The target was a DUF448 domain-containing protein.

Target sequence: MGRISKGARCCVEGCNERATHSVSFVEAQVLSTQGLRVVSTDGRRAYLCEKHYKLYKKLKKKQERLERWRMRAGI

Starting minibinder: MSRSPKKFLRKIYRMLRRIIEKMKSSRNYRRVKRLIREIFRLLRRATQISPEVLQSIAQILEAAEEEQDEDEMIRILNIILNFLDLQLLKNS

This is the structural model for those sequences.
Amino acid sequence: MGRISKGARCCVEGCNERATHSVSFVEAQVLSTQGLRVVSTDGRRAYLCEKHYKLYKKLKKKQERLERWRMRAGI
Amino acid sequence: MSRSPKKFLRKIYRMLRRIIEKMKSSRNYRRVKRLIREIFRLLRRATQISPEVLQSIAQILEAAEEEQDEDEMIRILNIILNFLDLQLLKNS
């Protein structure tokens, strides 16, 4: 039951699309590296439309690769 | 005389890495919390960084400060490091 409220809108400021996914608000902050502002409703969840969710996932994958690189360089 | 956004972000990055190292090696949480407050002070004074980026760093750091579990706090601090990696790469 923690998916998406009916009619929830994307938490990216200026986006008027219907939300399709819910992610951690803290982790959604990665979107601000692309100039997007994520507006909090409760400070815990961020609701994203499909477009911004795909961007979020792309950025998260890039972060994971950079984190692994740092760990290897630190060895 | 404008200050470099990159130099500011690199300073924050180094301070965060130091915090993580101190948490792993000494468990001196009072010192860690003091260093976190210093980062907040720097964020409030920064004028060369976009408000969105400053707000994002502050919100993630606030979540880390409220965390009781050491491993979870370290994980949240690493979210900031990963955020800064992307931001610095974008500004290269």

All structures and binding effects here were computed rather than measured, and they could be mistaken.

The first mutant carried F83Y, in helix 4 of the binder, where Phe83 had rested against the target's Gln29, Val30 and Thr33. After F83Y, the predicted affinity was much higher, and this mutant became the baseline. Tyr83 kept that packing and added a hydrogen bond to the target's Ser32. Tyrosine probably suited this partly polar helical surface because it preserved the ring while offering a hydroxyl to the serine.

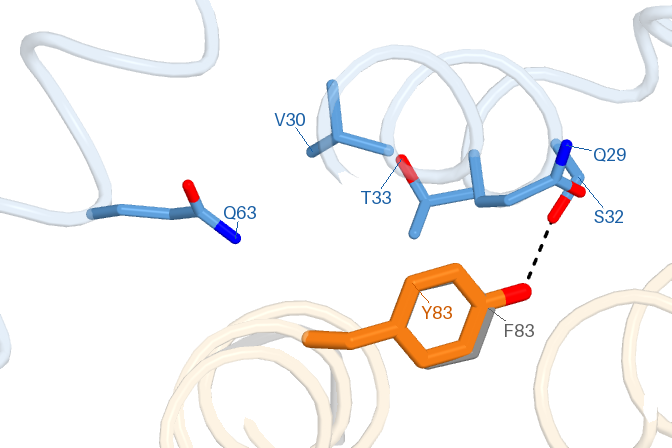
F83Y beside target Gln29, Val30, Ser32 and Thr33, with the old side chain in gray, the new one in orange and target residues in blue. Here and below, any dashes link polar atoms that lie close in one sampled model; some don't hold up in repeat predictions, and the text doesn't count them.

The next mutant combined I79Y and N82Y, also in helix 4. Ile79 had packed against the target's Val26 and Glu27, while Asn82 had lain against Gln63, making a backbone hydrogen bond with it and also hydrogen bonding to Arg70. Against the baseline, the pair was predicted to leave a far poorer binder and was dropped. No reliable complex emerged. Two large rings may have crowded the interface, though either mutation could have been responsible.

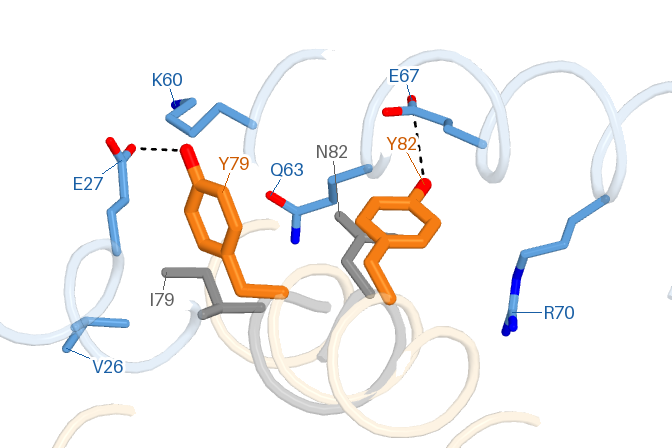
I79Y and N82Y with target Val26, Glu27, Gln63 and Arg70.

Q55E changed a glutamine in binder helix 3 that only grazed the target's Arg37. In terms of predicted binding, the variant was severely impaired, and it was set aside. The model could not place it convincingly on the target. The contacts did not explain this, since a glutamate near an arginine would ordinarily be favorable.

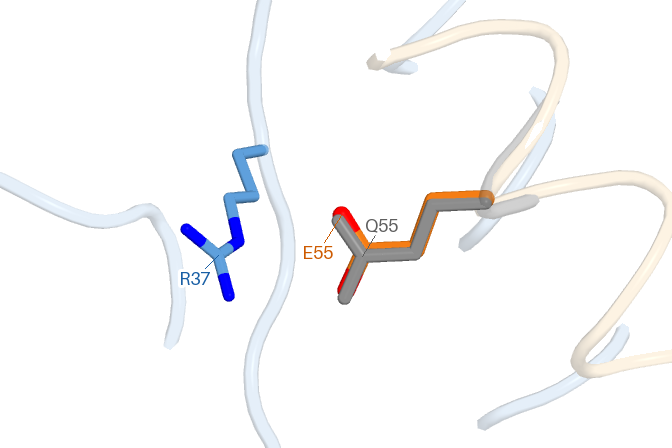
Q55E near target Arg37, laid onto the baseline's pose.

E52R and L86R came together. Glu52, in binder helix 3, had brushed the target's Ser32, and Leu86, in helix 4, had nestled among Leu59, Lys62, Gln63 and Leu66. This form was predicted to grip the target far less tightly and was not kept. Its position on the target was uncertain. Arg86 would have brought positive charge beside the target's leucines and Lys62, a plausible mismatch, but Arg52 may also have contributed.

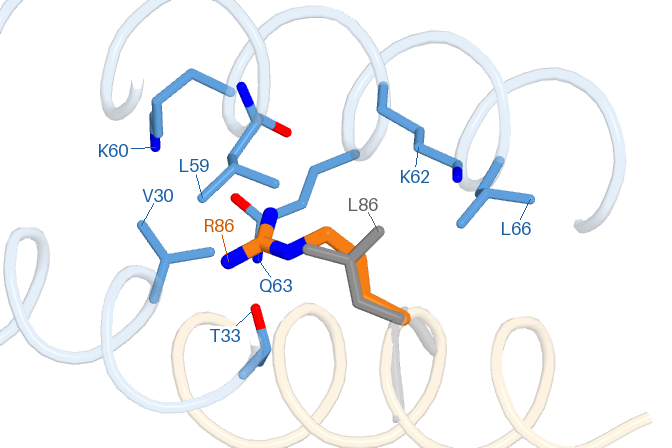
L86R laid onto the baseline's pose, near target Leu59, Lys62, Gln63 and Leu66.

I79R replaced only the binder isoleucine lying on the target's Val26 and Glu27. Carrying it, the binder was expected to bind much worse than the baseline, so Ile79 stayed. There was no dependable bound structure. Arginine might in principle have paired with Glu27, but compact nonpolar packing against Val26 apparently mattered more.

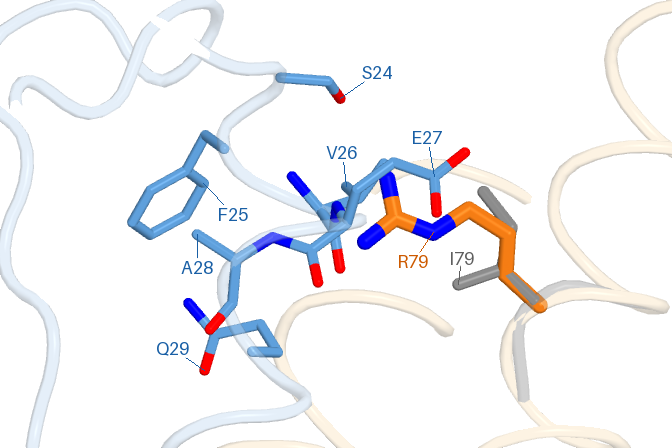
I79R laid onto the baseline's pose, near target Val26 and Glu27.

Another mutant paired Y83L with L89W in helix 4. Tyr83 had covered the target's Gln29, Val30 and Thr33 and hydrogen bonded to Ser32, while Leu89 had touched Leu66. After these mutations, the computed affinity was much lower, and both were discarded. Leu83 still reached Gln29 and Val30 but lost Thr33 and the hydrogen bond, and Trp89 remained on Leu66. The binder's Glu52 gained packing on Ser32 and Gly35, and its Val53 on Ser32, evidently without compensating. Losing the tyrosine's reach and hydroxyl was the likelier cause, although the tryptophan was not tested separately.

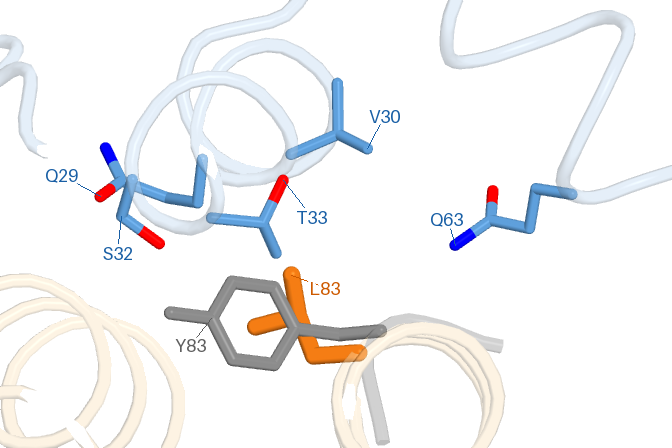
Y83L with target Gln29, Val30, Ser32 and Thr33.

Q55Y, Y83H and K90Q were then combined. The binder's Gln55 had lightly touched the target's Arg37, Tyr83 had spanned the patch from Gln29 to Thr33, and Lys90, in helix 4, had hydrogen bonded to the backbone of Thr33. Relative to the baseline, the trio was predicted to make a much poorer binder and went no further. No clear binding mode was found. The shorter histidine may have missed Ser32, and glutamine may have fallen short of Thr33, but the effects could not be separated.

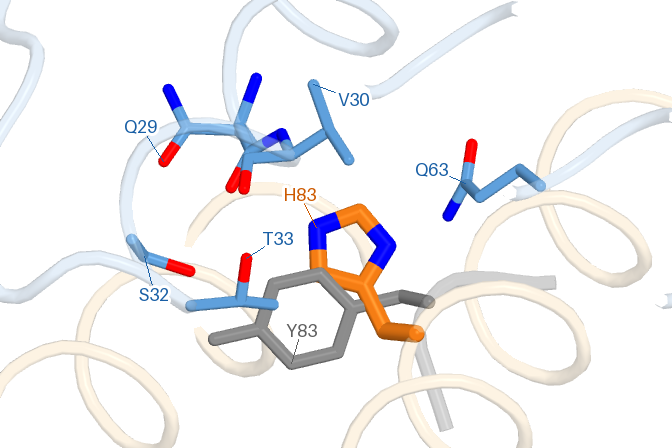
Y83H with target Gln29, Val30, Ser32 and Thr33.

The following mutant carried E52K, Q55N and I79Q. The binder's Glu52 and Gln55 had made only glancing contact with the target's Ser32 and Arg37, respectively, whereas Ile79 had packed on Val26 and Glu27. Modelled binding was badly impaired, and the baseline stood. The complex could not be modelled with confidence. A polar amide against Val26 was a reasonable suspect, given the result with I79R alone, though the helix 3 mutations may have added to it.

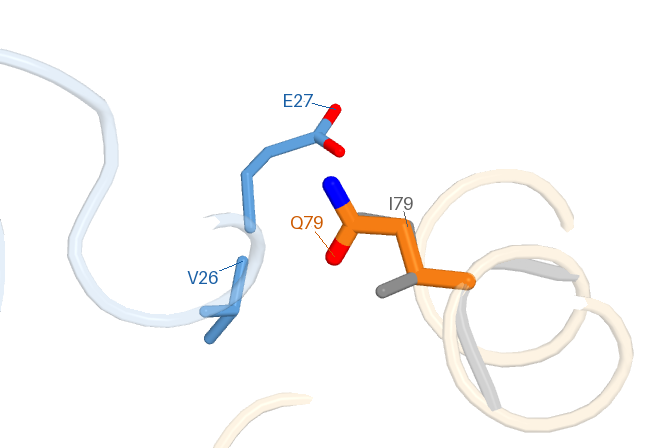
I79Q laid onto the baseline's pose, beside target Val26 and Glu27.

Q55P, N82R and L89A altered the binder residues next to the target's Arg37, its Gln63 and Arg70, and its Leu66, respectively. This form was predicted to hold the target much less tightly and was abandoned. It had no trustworthy placement. Each mutation had a possible cost: proline could distort helix 3, arginine would face a like charge at Arg70, and alanine would offer Leu66 little surface.

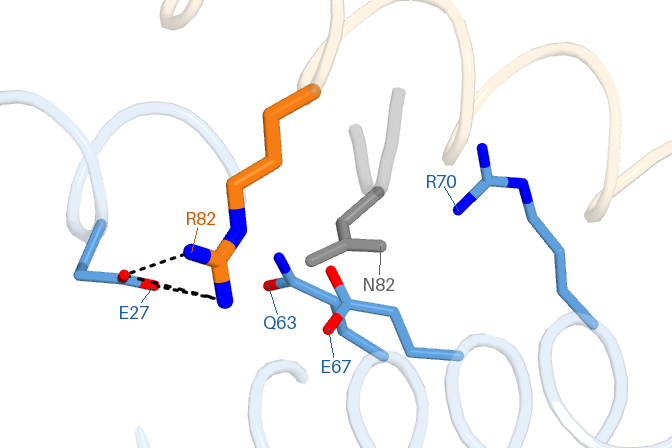
N82R with target Glu27, Gln63, Glu67 and Arg70.

I79M put another hydrophobic residue in place of the binder isoleucine on the target's Val26 and Glu27. With methionine there, the binder was predicted to bind far worse than the baseline, and Ile79 was retained. Again the bound arrangement was unresolved. Hydrophobicity alone seemed insufficient: the site may have needed isoleucine's short, branched shape, which tyrosine, arginine, glutamine and methionine all lack.

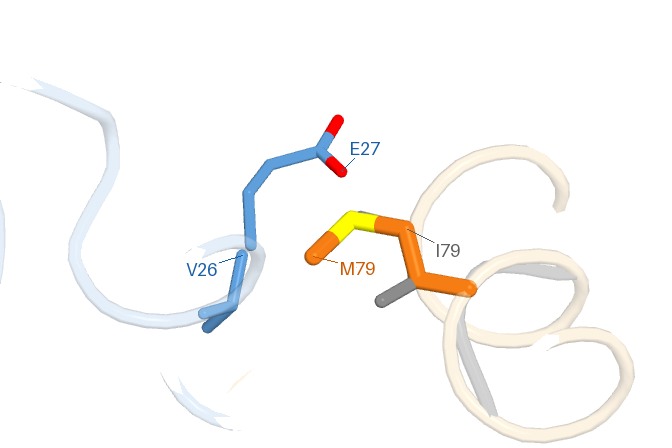
I79M laid onto the baseline's pose, beside target Val26 and Glu27.

Y13D, I60L and L86Q involved three binder helices. Tyr13, in helix 1, had hydrogen bonded to the target's Arg70; Ile60, in helix 3, had packed on Val26 and Gln29; and Leu86 had sat among Leu59, Lys62, Gln63 and Leu66. After these mutations, the predicted affinity fell sharply, and none was kept. The model gave no credible complex. Aspartate may have been too short to reach Arg70 and glutamine too polar for the leucine patch, but no single mutation could be blamed.

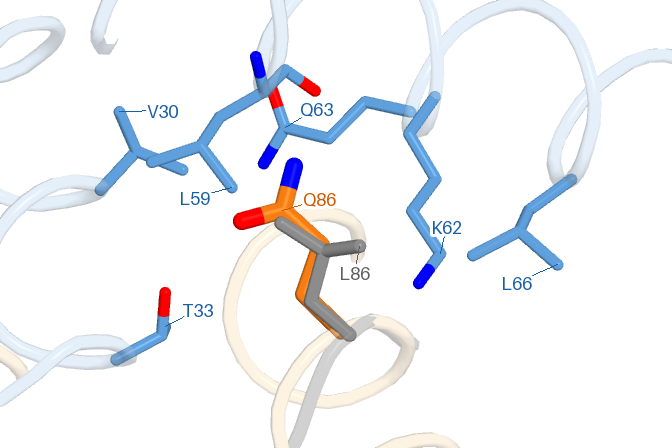
L86Q laid onto the baseline's pose, near target Leu59, Lys62, Gln63 and Leu66.

S50E and E62R changed the binder's Ser50, in a loop, and Glu62, in helix 3, neither of which had any persistent contact with the target. Against the baseline, the pair was predicted to give a better binder, and this mutant became the new baseline. Neither Glu50 nor Arg62 settled against the target, so the contacts offered no explanation. An indirect effect on the binder's own fold or charge distribution was possible.

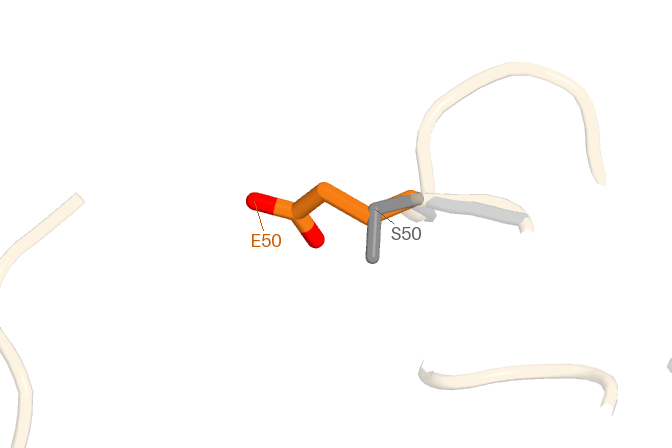
S50E, with no target residue close enough to be drawn.

Q55Y, I76M and L89I followed. In this baseline, the binder's Gln55 hydrogen bonded to the target's Arg37, Ile76 in helix 4 had no lasting target contact, and Leu89 skimmed Lys62 and Leu66. In predicted binding, the variant was impaired, and it was not carried forward. Tyr55 packed on Arg37 and hydrogen bonded to the backbone of Val38, Ile89 packed on Leu66, and Met76 made no steady contact. The binder's Leu86 also gained Thr33. The added contacts did not account for the result, though losing the hydrogen bond to Arg37 may have played a part.

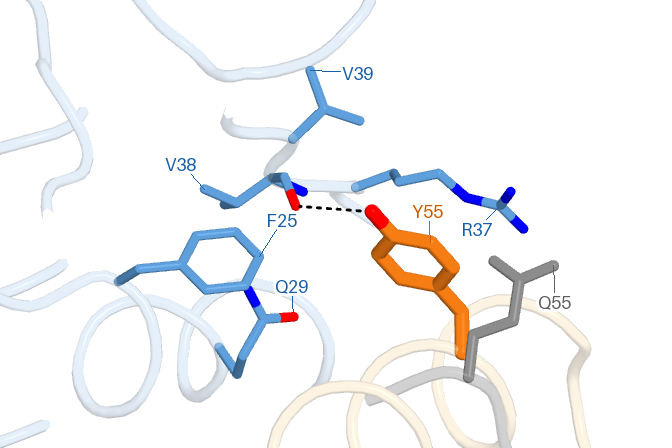
Q55Y with target Arg37 and Val38.

Q55E then returned alongside I80A and L81V. The binder's Gln55 had hydrogen bonded to the target's Arg37; in helix 4, Ile80 had no regular target contact and Leu81 only brushed Arg70. This form was predicted to grip the target more tightly and took over as the baseline. Glu55 formed a salt bridge with Arg37, while Ala80 stayed out of contact and Val81 still grazed Arg70. The binder's Leu86 and Lys90 gained packing on Thr33, and Ile60 lost Val26. The salt bridge was an attractive explanation, but Q55E alone had been predicted to do much worse on the earlier baseline. Any benefit presumably depended on the smaller helix 4 residues or on S50E and E62R.

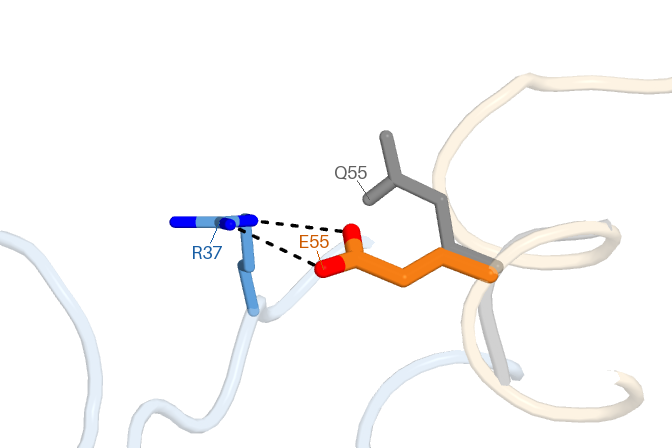
Q55E with target Arg37.

E55K, L86V and K90R were tried together. The binder's Glu55 had paired with the target's Arg37, Leu86 had packed on Thr33, Leu59, Lys62 and Gln63, and Lys90 had lain against Thr33 while hydrogen bonding to its backbone. Carrying these mutations, the binder was expected to bind much worse than the baseline, which remained in place. No well-defined complex was obtained. Lysine would have turned attraction to Arg37 into repulsion, and valine may have underfilled the leucine's site, but their shares, and that of Arg90, were unknown.

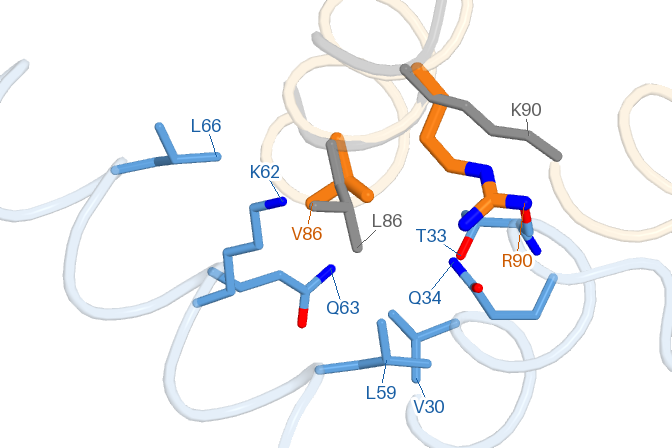
L86V and K90R laid onto the baseline's pose, near target Thr33, Leu59, Lys62 and Gln63.

L54V and L86I changed two binder leucines. Leu54, in helix 3, had no sustained target contact, while Leu86 touched the target's Thr33, Leu59, Lys62 and Gln63. After these mutations, the predicted affinity was about the same, and the baseline was kept. Val54 made no steady contact either. Ile86 held on to Thr33, Lys62 and Gln63 and exchanged Leu59 for Val30, and the binder's Asn82 gained packing on Gln63. The site seemed to accept a differently branched hydrophobic residue of the same size.

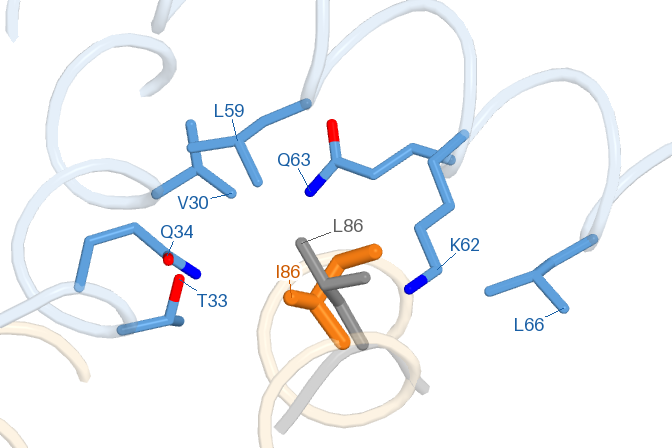
L86I with target Val30, Thr33, Leu59, Lys62 and Gln63.

The best design overall therefore carried S50E, Q55E, E62R, I80A, L81V and F83Y. It was predicted to bind far better than the starting design, with a confidently modelled interface.

Final sequence: MSRSPKKFLRKIYRMLRRIIEKMKSSRNYRRVKRLIREIFRLLRRATQIEPEVLESIAQILRAAEEEQDEDEMIRILNIAVNYLDLQLLKNS

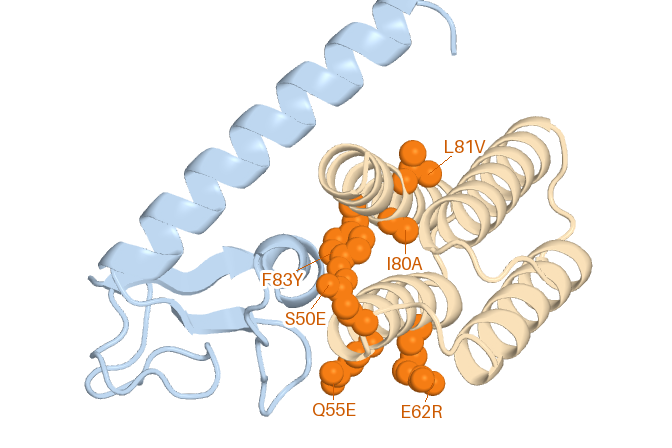
The whole final complex, with the target in pale blue, the binder in pale orange and side chains that differ from the start as orange spheres.

For this target, the predictions favored an interface centered on binder helix 4. Position 83 did best as tyrosine, with its ring on the target's Gln29, Val30 and Thr33 and a hydrogen bond to Ser32; this was the only predicted gain traceable to one mutation. Position 79 called for isoleucine against Val26 and Glu27. Position 86 suited leucine or isoleucine, between Thr33 and the target helix bearing Lys62 and Gln63, with the binder's Leu89 nearby on Leu66.

Polar contacts surrounded this core. The binder's Tyr13, Asn82 and Asp85 engaged the target's Arg70, Arg75 paired with Glu27, Ser56 hydrogen bonded to Gln29 and Ser32, and Lys90 reached the backbone of Thr33, although none was tested alone. Glutamate at binder position 55 complemented Arg37 but was favored only in the company of other mutations. The predictions argued most directly against long side chains at 79, whether charged or hydrophobic. More tentatively, because these came in combinations, they disfavored leucine or histidine at 83, polar or smaller residues at 86, and positive charge at 55 or 82, facing the target's arginines.